# Replacements in an antibody Fv against a MaoC-like domain-containing protein

Target, a MaoC-like domain-containing protein from a Marinimicrobia bacterium: MDVKKSTYSVDDLTKKVGESLGISDWLEVTQDNINQFAAVTFDDYWIHTDPERVAKEGVFDTTIAHGFWTLSLLTYFNNQMGIWPSDTVSGLNYGLNKVRWMSPIPIGSRIRNHVVLKDIRKRGNSRFIATYLCTIEVEGTEKPAMVAEWLGMILTEPV

Starting Fv, its heavy and light chains each numbered sequentially: VH: EVQLVQSGAEVKKPGESLKISCQAFGYTFDEYDIEWIRQMPGQGLEWIGLIDPGMGIINYNENFKGQATLSADKSSSTAYLQWSSLKASDTAMYFCARGGDDYSPEGERDYWGQGTMVTVSS VL: DVVMTQTPLSLPVTPGEPASISCTSGQSLVRVHGNNYLHWYLQKPGQSPKLLIYKASNRASGVPDRFSGSGSGTDFTLKISRVEAEDVGVYFCSQDAYAPSTFGQGTKLEIK

This is the structural model for those sequences.
Amino acid sequence: MDVKKSTYSVDDLTKKVGESLGISDWLEVTQDNINQFAAVTFDDYWIHTDPERVAKEGVFDTTIAHGFWTLSLLTYFNNQMGIWPSDTVSGLNYGLNKVRWMSPIPIGSRIRNHVVLKDIRKRGNSRFIATYLCTIEVEGTEKPAMVAEWLGMILTEPV
Amino acid sequence: EVQLVQSGAEVKKPGESLKISCQAFGYTFDEYDIEWIRQMPGQGLEWIGLIDPGMGIINYNENFKGQATLSADKSSSTAYLQWSSLKASDTAMYFCARGGDDYSPEGERDYWGQGTMVTVSS
Amino acid sequence: DVVMTQTPLSLPVTPGEPASISCTSGQSLVRVHGNNYLHWYLQKPGQSPKLLIYKASNRASGVPDRFSGSGSGTDFTLKISRVEAEDVGVYFCSQDAYAPSTFGQGTKLEIK
């Protein structure tokens, strides 16, 4: 999937602190996605991977997505939305301030990401660290599945 | 307590190379930039470039690309400036300084090394 | 490159008198959050430069309150309300709003 850039420069982005940067398209959460994540991360705990056991013994009606799978999708959602300023030479994952998983995501749900620019700061002459407040919505619910403060480093010159 | 300690003065001939060190004390080395600035005798200051030891990001002044090489060793909290093929006009005092970001006012080149005098003469 | 121009280049001052140094930039130094990325340094004889003022108007830790910075955009001023003998040295303005970082030529402050 190609990385989409915004129409605004990094200097323009500084004027958007406190504003929504947009909402992603919906993504369907499938058992196949979860099973693949379980396999590659060695986290095959039955609440994620065993629908029959969940139905009989679980607190939930269906299997649920891993919290860390949901977090890993931020790159997908944010690239789709064109989060990077137009003058970005390179965008880097810098870190996370806070992550809270607020509610489970059942298999078959649709989820999407809401992004608010919480802050941006300059480091050196050509590096900028943006704090994105990311809220994962589950279709048909008011309580978010996840809220995360994601830090992206924006390089405006070649290294 | 924050301190940058540079290697000692050097006397060089044209065409020789240079490697000077800047060892950091009293703070978390990989959370701040190290900037390099030189001062030719009786003259002003020239910015050579910076290194972010945490991310490994290096920015050079275009005038010194191909001549200056910046590096850092996180295990020893030491930054290095290397200079290839010195000229007499490279005679200068070479400083390292700590850089930071908007949330670290003490990182606006608030601490400088003592300087390394480099003399290039035939 | 952003050109930084200081005036005067030589500043003889009688102790106890005020001093003022001007710094102008070839383009605006205002960027993130309206900050002016203009800094002032003092290099005393035989020493490394030391930070006096950061982001145009903020005194660095340990800097006496007789030093003040002002200005915005392209025009900046460093003032010393009452010069003391220890203030002798070369004063530099510098910008780090844009790469490469650049410095003014320096202003040599001397006691008359």

Nothing was measured in a lab: every structure and every effect was a computed prediction.

## Candidate 1: heavy R109L

With heavy R109L, the predicted interface was likely better than that of the starting design. Neither side chain at this CDR-H3 position made steady target contact, so the benefit was presumably indirect. Elsewhere, light D96 gained a salt bridge with target K122, and light A99 gained a backbone hydrogen bond with target N125 and packing against E157. This candidate became the reference, the best design so far and the basis for further replacements.

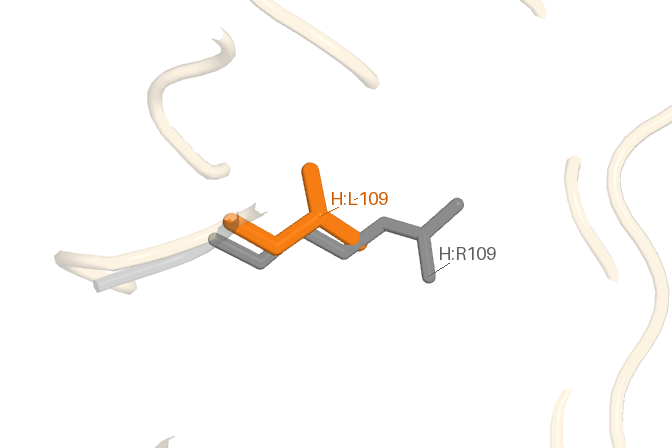
Heavy R109L, old side chain gray and new orange, with no target residue (blue in close-ups) near enough to draw. Each close-up shows one of several predicted models, with close polar atoms joined by dashes; some don't hold up in repeat predictions, and the text doesn't count them.

## Candidate 2: heavy Y103I and light Y37F

Heavy Y103I with light Y37F was predicted to weaken binding. In CDR-H3, heavy Y103 had hydrogen-bonded to target D119 and rested against R121; isoleucine, lacking the hydroxyl and ring, only grazed R121. Neighboring heavy D101 and D102 also lost contacts, while light F37 kept the tyrosine's packing against target K122. The reference stood.

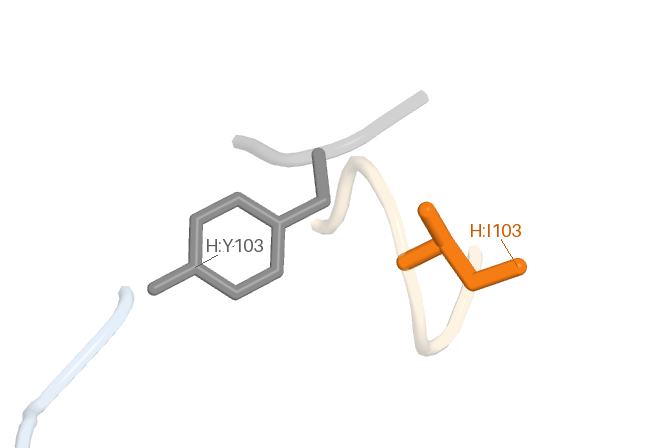
Heavy Y103I, with the old binder overlaid on the new pose.

## Candidate 3: heavy Y32W and heavy N59T

Heavy Y32W with heavy N59T left the modelled hold neither tighter nor looser. Either ring at heavy 32 only brushed target R123. Heavy N59 had skimmed target S126, R127, P158 and V159, and threonine skimmed S126 alone. Such marginal contacts probably offered little to lose. Neither replacement was kept.

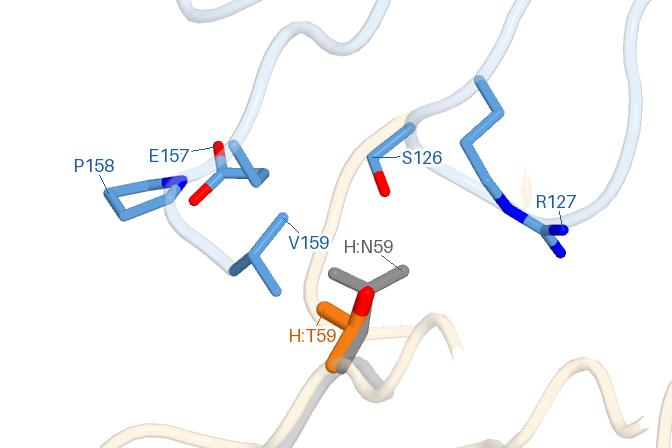
Heavy N59T beside target S126, R127 and E157 to V159.

## Candidate 4: heavy N59S and heavy D101G

Against the reference, the variant with heavy N59S and heavy D101G was predicted to bind more weakly. Heavy S59 stayed peripheral. Heavy D101 had packed against target R121 and R123 and formed a salt bridge with R121, which glycine could not do. Heavy D102 moved from target R121 and K122 toward Y94 and R123, suggesting that CDR-H3 had slipped. The pair was dropped.

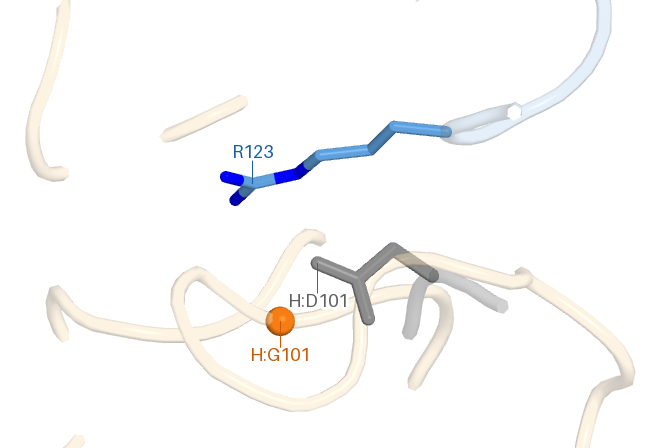
Heavy D101G near target R123, with the old binder overlaid on the new pose.

## Candidate 5: heavy G54E and light A99S

There was reason to expect that heavy G54E with light A99S made binding stronger. In CDR-H2, glycine had made no steady contact, whereas glutamate packed against and hydrogen-bonded to target Y94 and formed a salt bridge with R123. Heavy I57 also reached target L155. Light S99 kept alanine's contacts with target N125 and E157. The new acid facing a basic patch seemed the likelier cause, though it was not tested alone. Both replacements entered the reference.

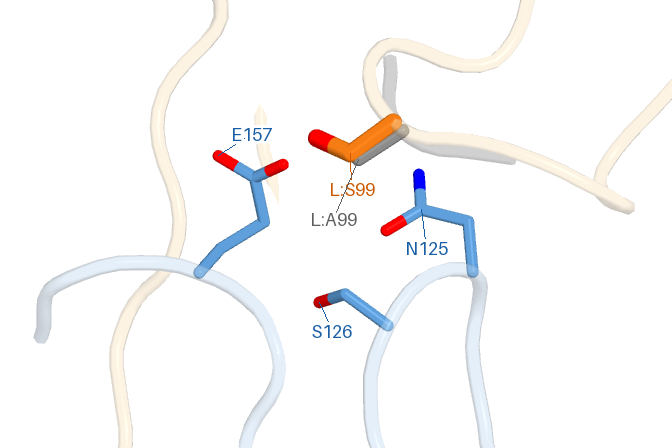
Light A99S beside target N125, S126 and E157.

## Candidate 6: light Y37F and light D96F

With light Y37F and light D96F, the binder ended up with far worse predicted binding. Both original residues had held target K122, the tyrosine by packing and the aspartate by a salt bridge and a backbone hydrogen bond. The variant could not be placed reliably, so its contacts were unknown, but a bulky nonpolar ring plausibly made a poor partner for the lysine's charge. Neither replacement was kept.

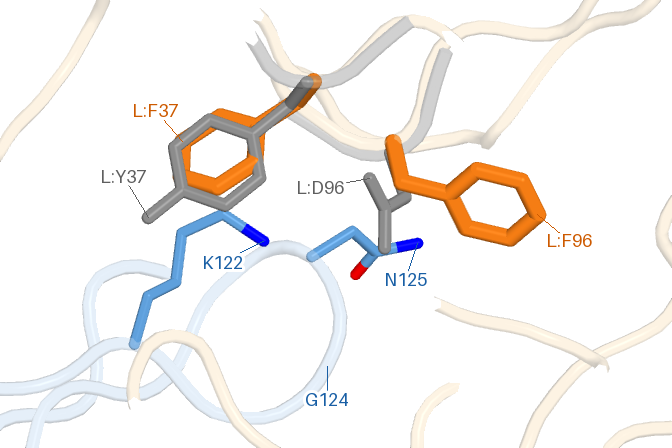
Light D96F and Y37F, overlaid on the earlier pose, with target K122, G124 and N125.

## Candidate 7: heavy Y103F and light Y37W

The predicted interface for heavy Y103F with light Y37W was likely worse than the reference's. Light W37 still lay against target K122, but heavy F103 lost the hydrogen bond to target D119 and hardly reached R121. Heavy E54 also lost target Y94 and R123 to heavy D102. As with isoleucine, the missing hydroxyl may have unsettled the loop, although light 37 changed both times. The reference stood.

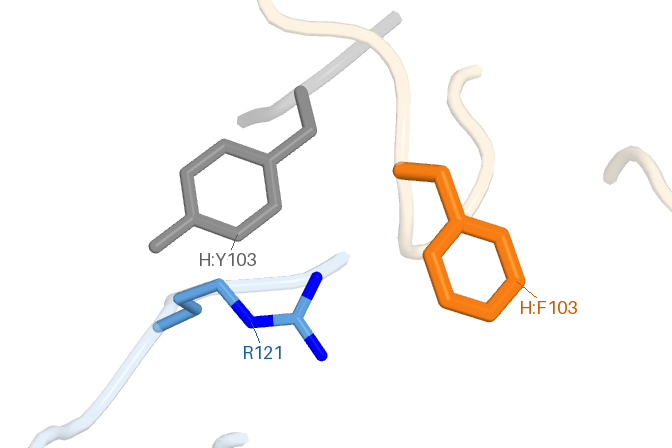
Heavy Y103F near target R121, with the old binder overlaid on the new pose.

## Candidate 8: heavy P53I and heavy P105G

Heavy P53I with heavy P105G was predicted to strengthen binding. Neither position contacted the target steadily before or after, and the only gain was heavy D52 packing against target R127. Proline restricts the backbone, so its removal may have let CDR-H2 or CDR-H3 settle better, but the contacts explained little. This candidate became the reference.

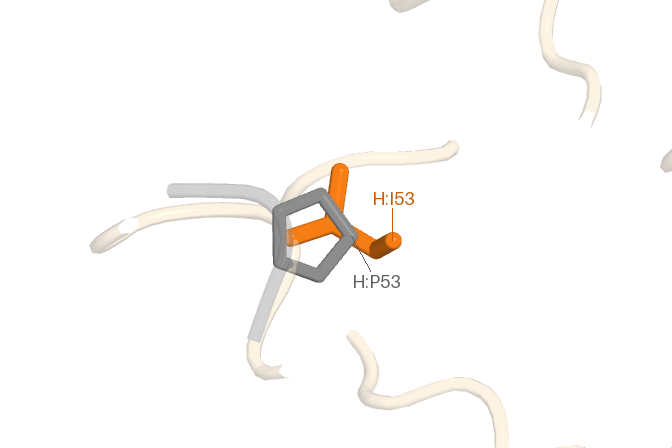
Heavy P53I, with no target residue near enough to draw.

## Candidate 9: heavy E54L and light Y98I

Heavy E54L with light Y98I made the modelled hold much looser. Leucine still lay against target Y94 but could form neither glutamate's hydrogen bond to it nor the salt bridge with R123. Light Y98 had brushed target D11 and N125, and isoleucine brushed only N125. Despite new heavy-chain contacts elsewhere, light V32 lost target T14 and I120, and light H33 lost target D119. The pair was dropped.

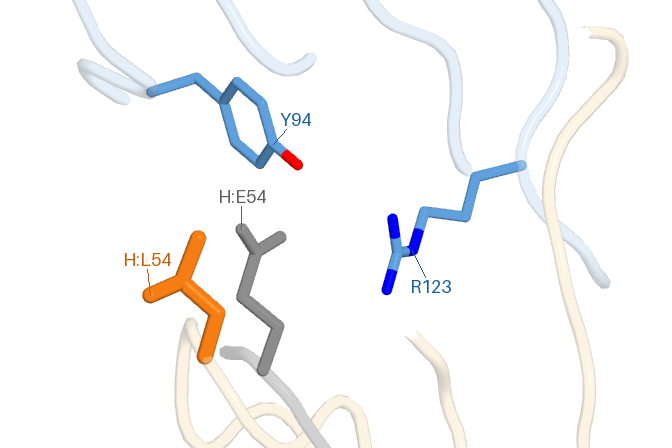
Heavy E54L beside target Y94 and R123.

## Candidate 10: heavy D33A and heavy D101E

Compared with the reference, the variant with heavy D33A and heavy D101E was predicted to bind far more weakly. The aspartates had formed salt bridges with target R127 and R121, respectively, and neither new residue made steady contact. Heavy D102 also lost its hydrogen bonds to target K122. Glutamate kept the charge but not the contact, hinting that length mattered too. The reference stood.

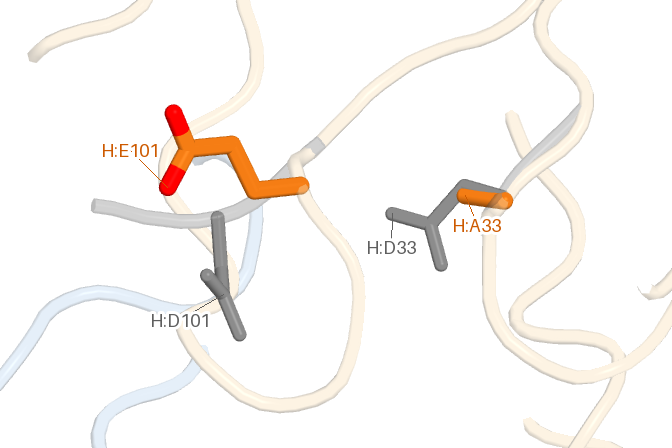
Heavy D101E and D33A, with the old binder overlaid on the new pose.

## Candidate 11: light Y37G and light Y98R

Light Y37G with light Y98R was expected to make binding much weaker. No dependable pose emerged. Glycine removed the ring that had supported target K122, while arginine put a positive charge where tyrosine had grazed target D11 and N125. Either could have contributed, and neither was kept.

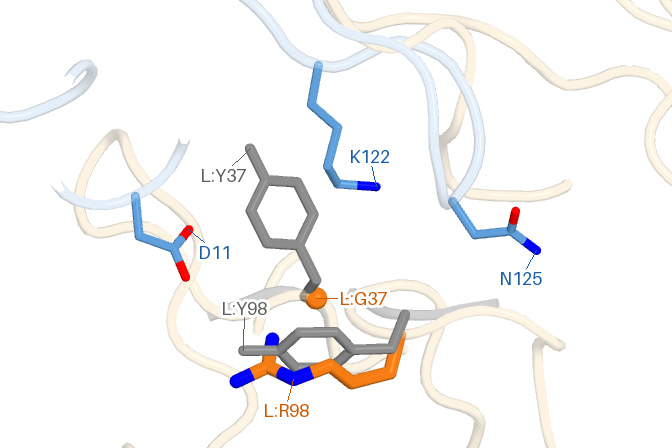
Light Y98R and Y37G, overlaid on the earlier pose, with target D11, K122 and N125.

## Candidate 12: heavy Y103W and light Y37R

As for heavy Y103W with light Y37R, predicted binding ended up far worse. The pose was too uncertain to read contacts from. Tryptophan was bulkier than heavy Y103 and lacked its hydroxyl for target D119, and arginine at light 37 may have repelled target K122 where a ring had packed. The reference stood.

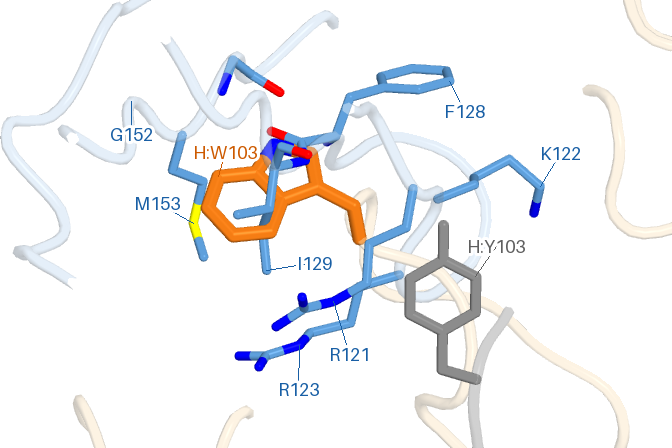
Heavy Y103W, overlaid on the earlier pose, with target residues including R121, K122, R123 and M153.

## Candidate 13: heavy G100D and light R31E

For heavy G100D with light R31E, the predicted interface was likely far worse than the reference's. Light R31 had formed a salt bridge with target D11 and leaned on F128, so reversing its charge probably brought repulsion. Heavy G100 had skimmed target R123 and G124, perhaps leaving little room for aspartate. Without a reliable pose, neither idea could be checked. The pair was dropped.

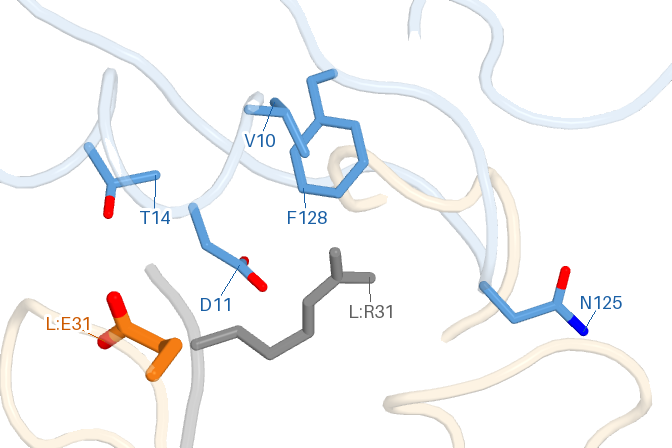
Light R31E, overlaid on the earlier pose, with target V10, D11, T14, N125 and F128.

## Candidate 14: heavy D101S

Heavy D101S was predicted to weaken binding greatly. Aspartate had paired with target R121 and packed against R123, whereas serine made no steady contact. Heavy Y103 also lost target D119. This lone replacement isolated heavy 101 and, with the glycine and glutamate variants, suggested that a short acid anchored CDR-H3. The reference kept its aspartate.

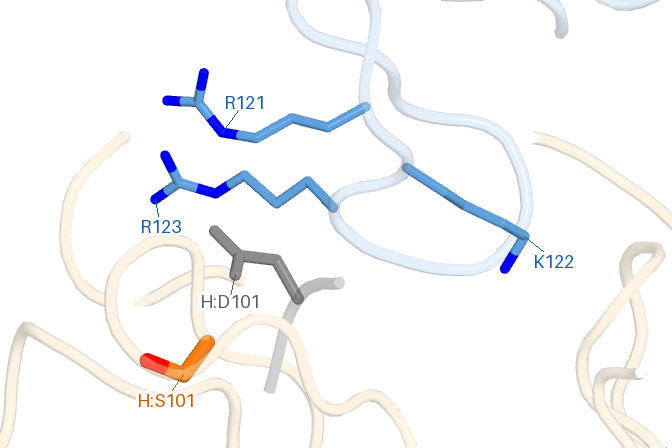
Heavy D101S beside target R121, K122 and R123.

## Candidate 15: light Y98Q and light S99R

Light Y98Q with light S99R left the modelled hold much looser. Arginine kept serine's packing against target N125 and E157, adding a salt bridge with E157 and a hydrogen bond to the P158 backbone. Light 98 remained marginal, and heavy N59 lost a hydrogen bond to target S126. These contacts did not explain so large a decline. The reference stood.

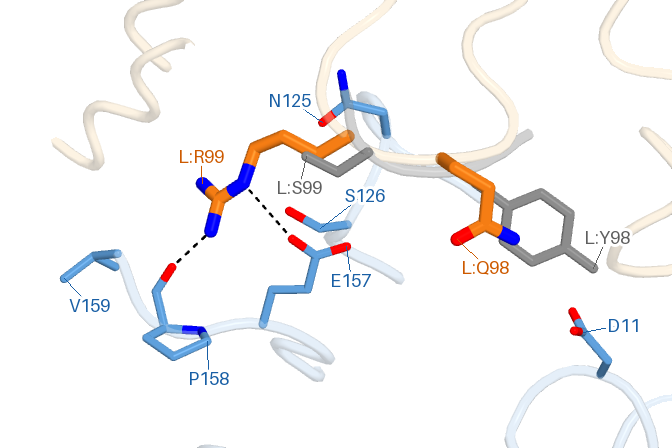
Light S99R and Y98Q with target D11, N125, S126 and E157 to V159.

## The final design and the target's preferences

Candidate 8 was the best overall, predicted to bind far better than the start, with a confidently modelled interface. It carried heavy P53I, G54E, P105G and R109L, and light A99S.

Final sequence: VH: EVQLVQSGAEVKKPGESLKISCQAFGYTFDEYDIEWIRQMPGQGLEWIGLIDIEMGIINYNENFKGQATLSADKSSSTAYLQWSSLKASDTAMYFCARGGDDYSGEGELDYWGQGTMVTVSS VL: DVVMTQTPLSLPVTPGEPASISCTSGQSLVRVHGNNYLHWYLQKPGQSPKLLIYKASNRASGVPDRFSGSGSGTDFTLKISRVEAEDVGVYFCSQDAYSPSTFGQGTKLEIK

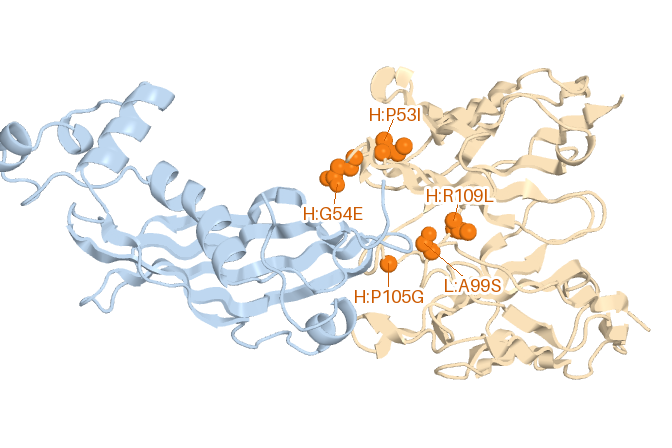
The final complex, target pale blue and binder pale orange, with side chains changed from the start as orange spheres.

The predictions favored acids facing the target's basic stretch: heavy D101 for target R121, light D96 for target K122, heavy D52 and E54 for target R123, and heavy D33 and D52 for target R127. Among these, only heavy D101 was tested alone.

Around them, the favored design kept tyrosines at heavy 103 for target D119 and light 37 for target K122, a positive light R31 for target D11, and heavy D102 bonded to the target K122 backbone. Nonpolar packing, never varied, came from heavy M55 and I57 around target Y94, M153 and L155, and from light V32 against target I120 and F128. Loop replacements without direct contact also accompanied gains.

The predictions argued against removing or reversing paired charges, and against replacing heavy Y103, light Y37 or even the peripheral light Y98, although those tyrosines were only ever changed alongside another residue. A new salt bridge did not by itself ensure better predicted binding.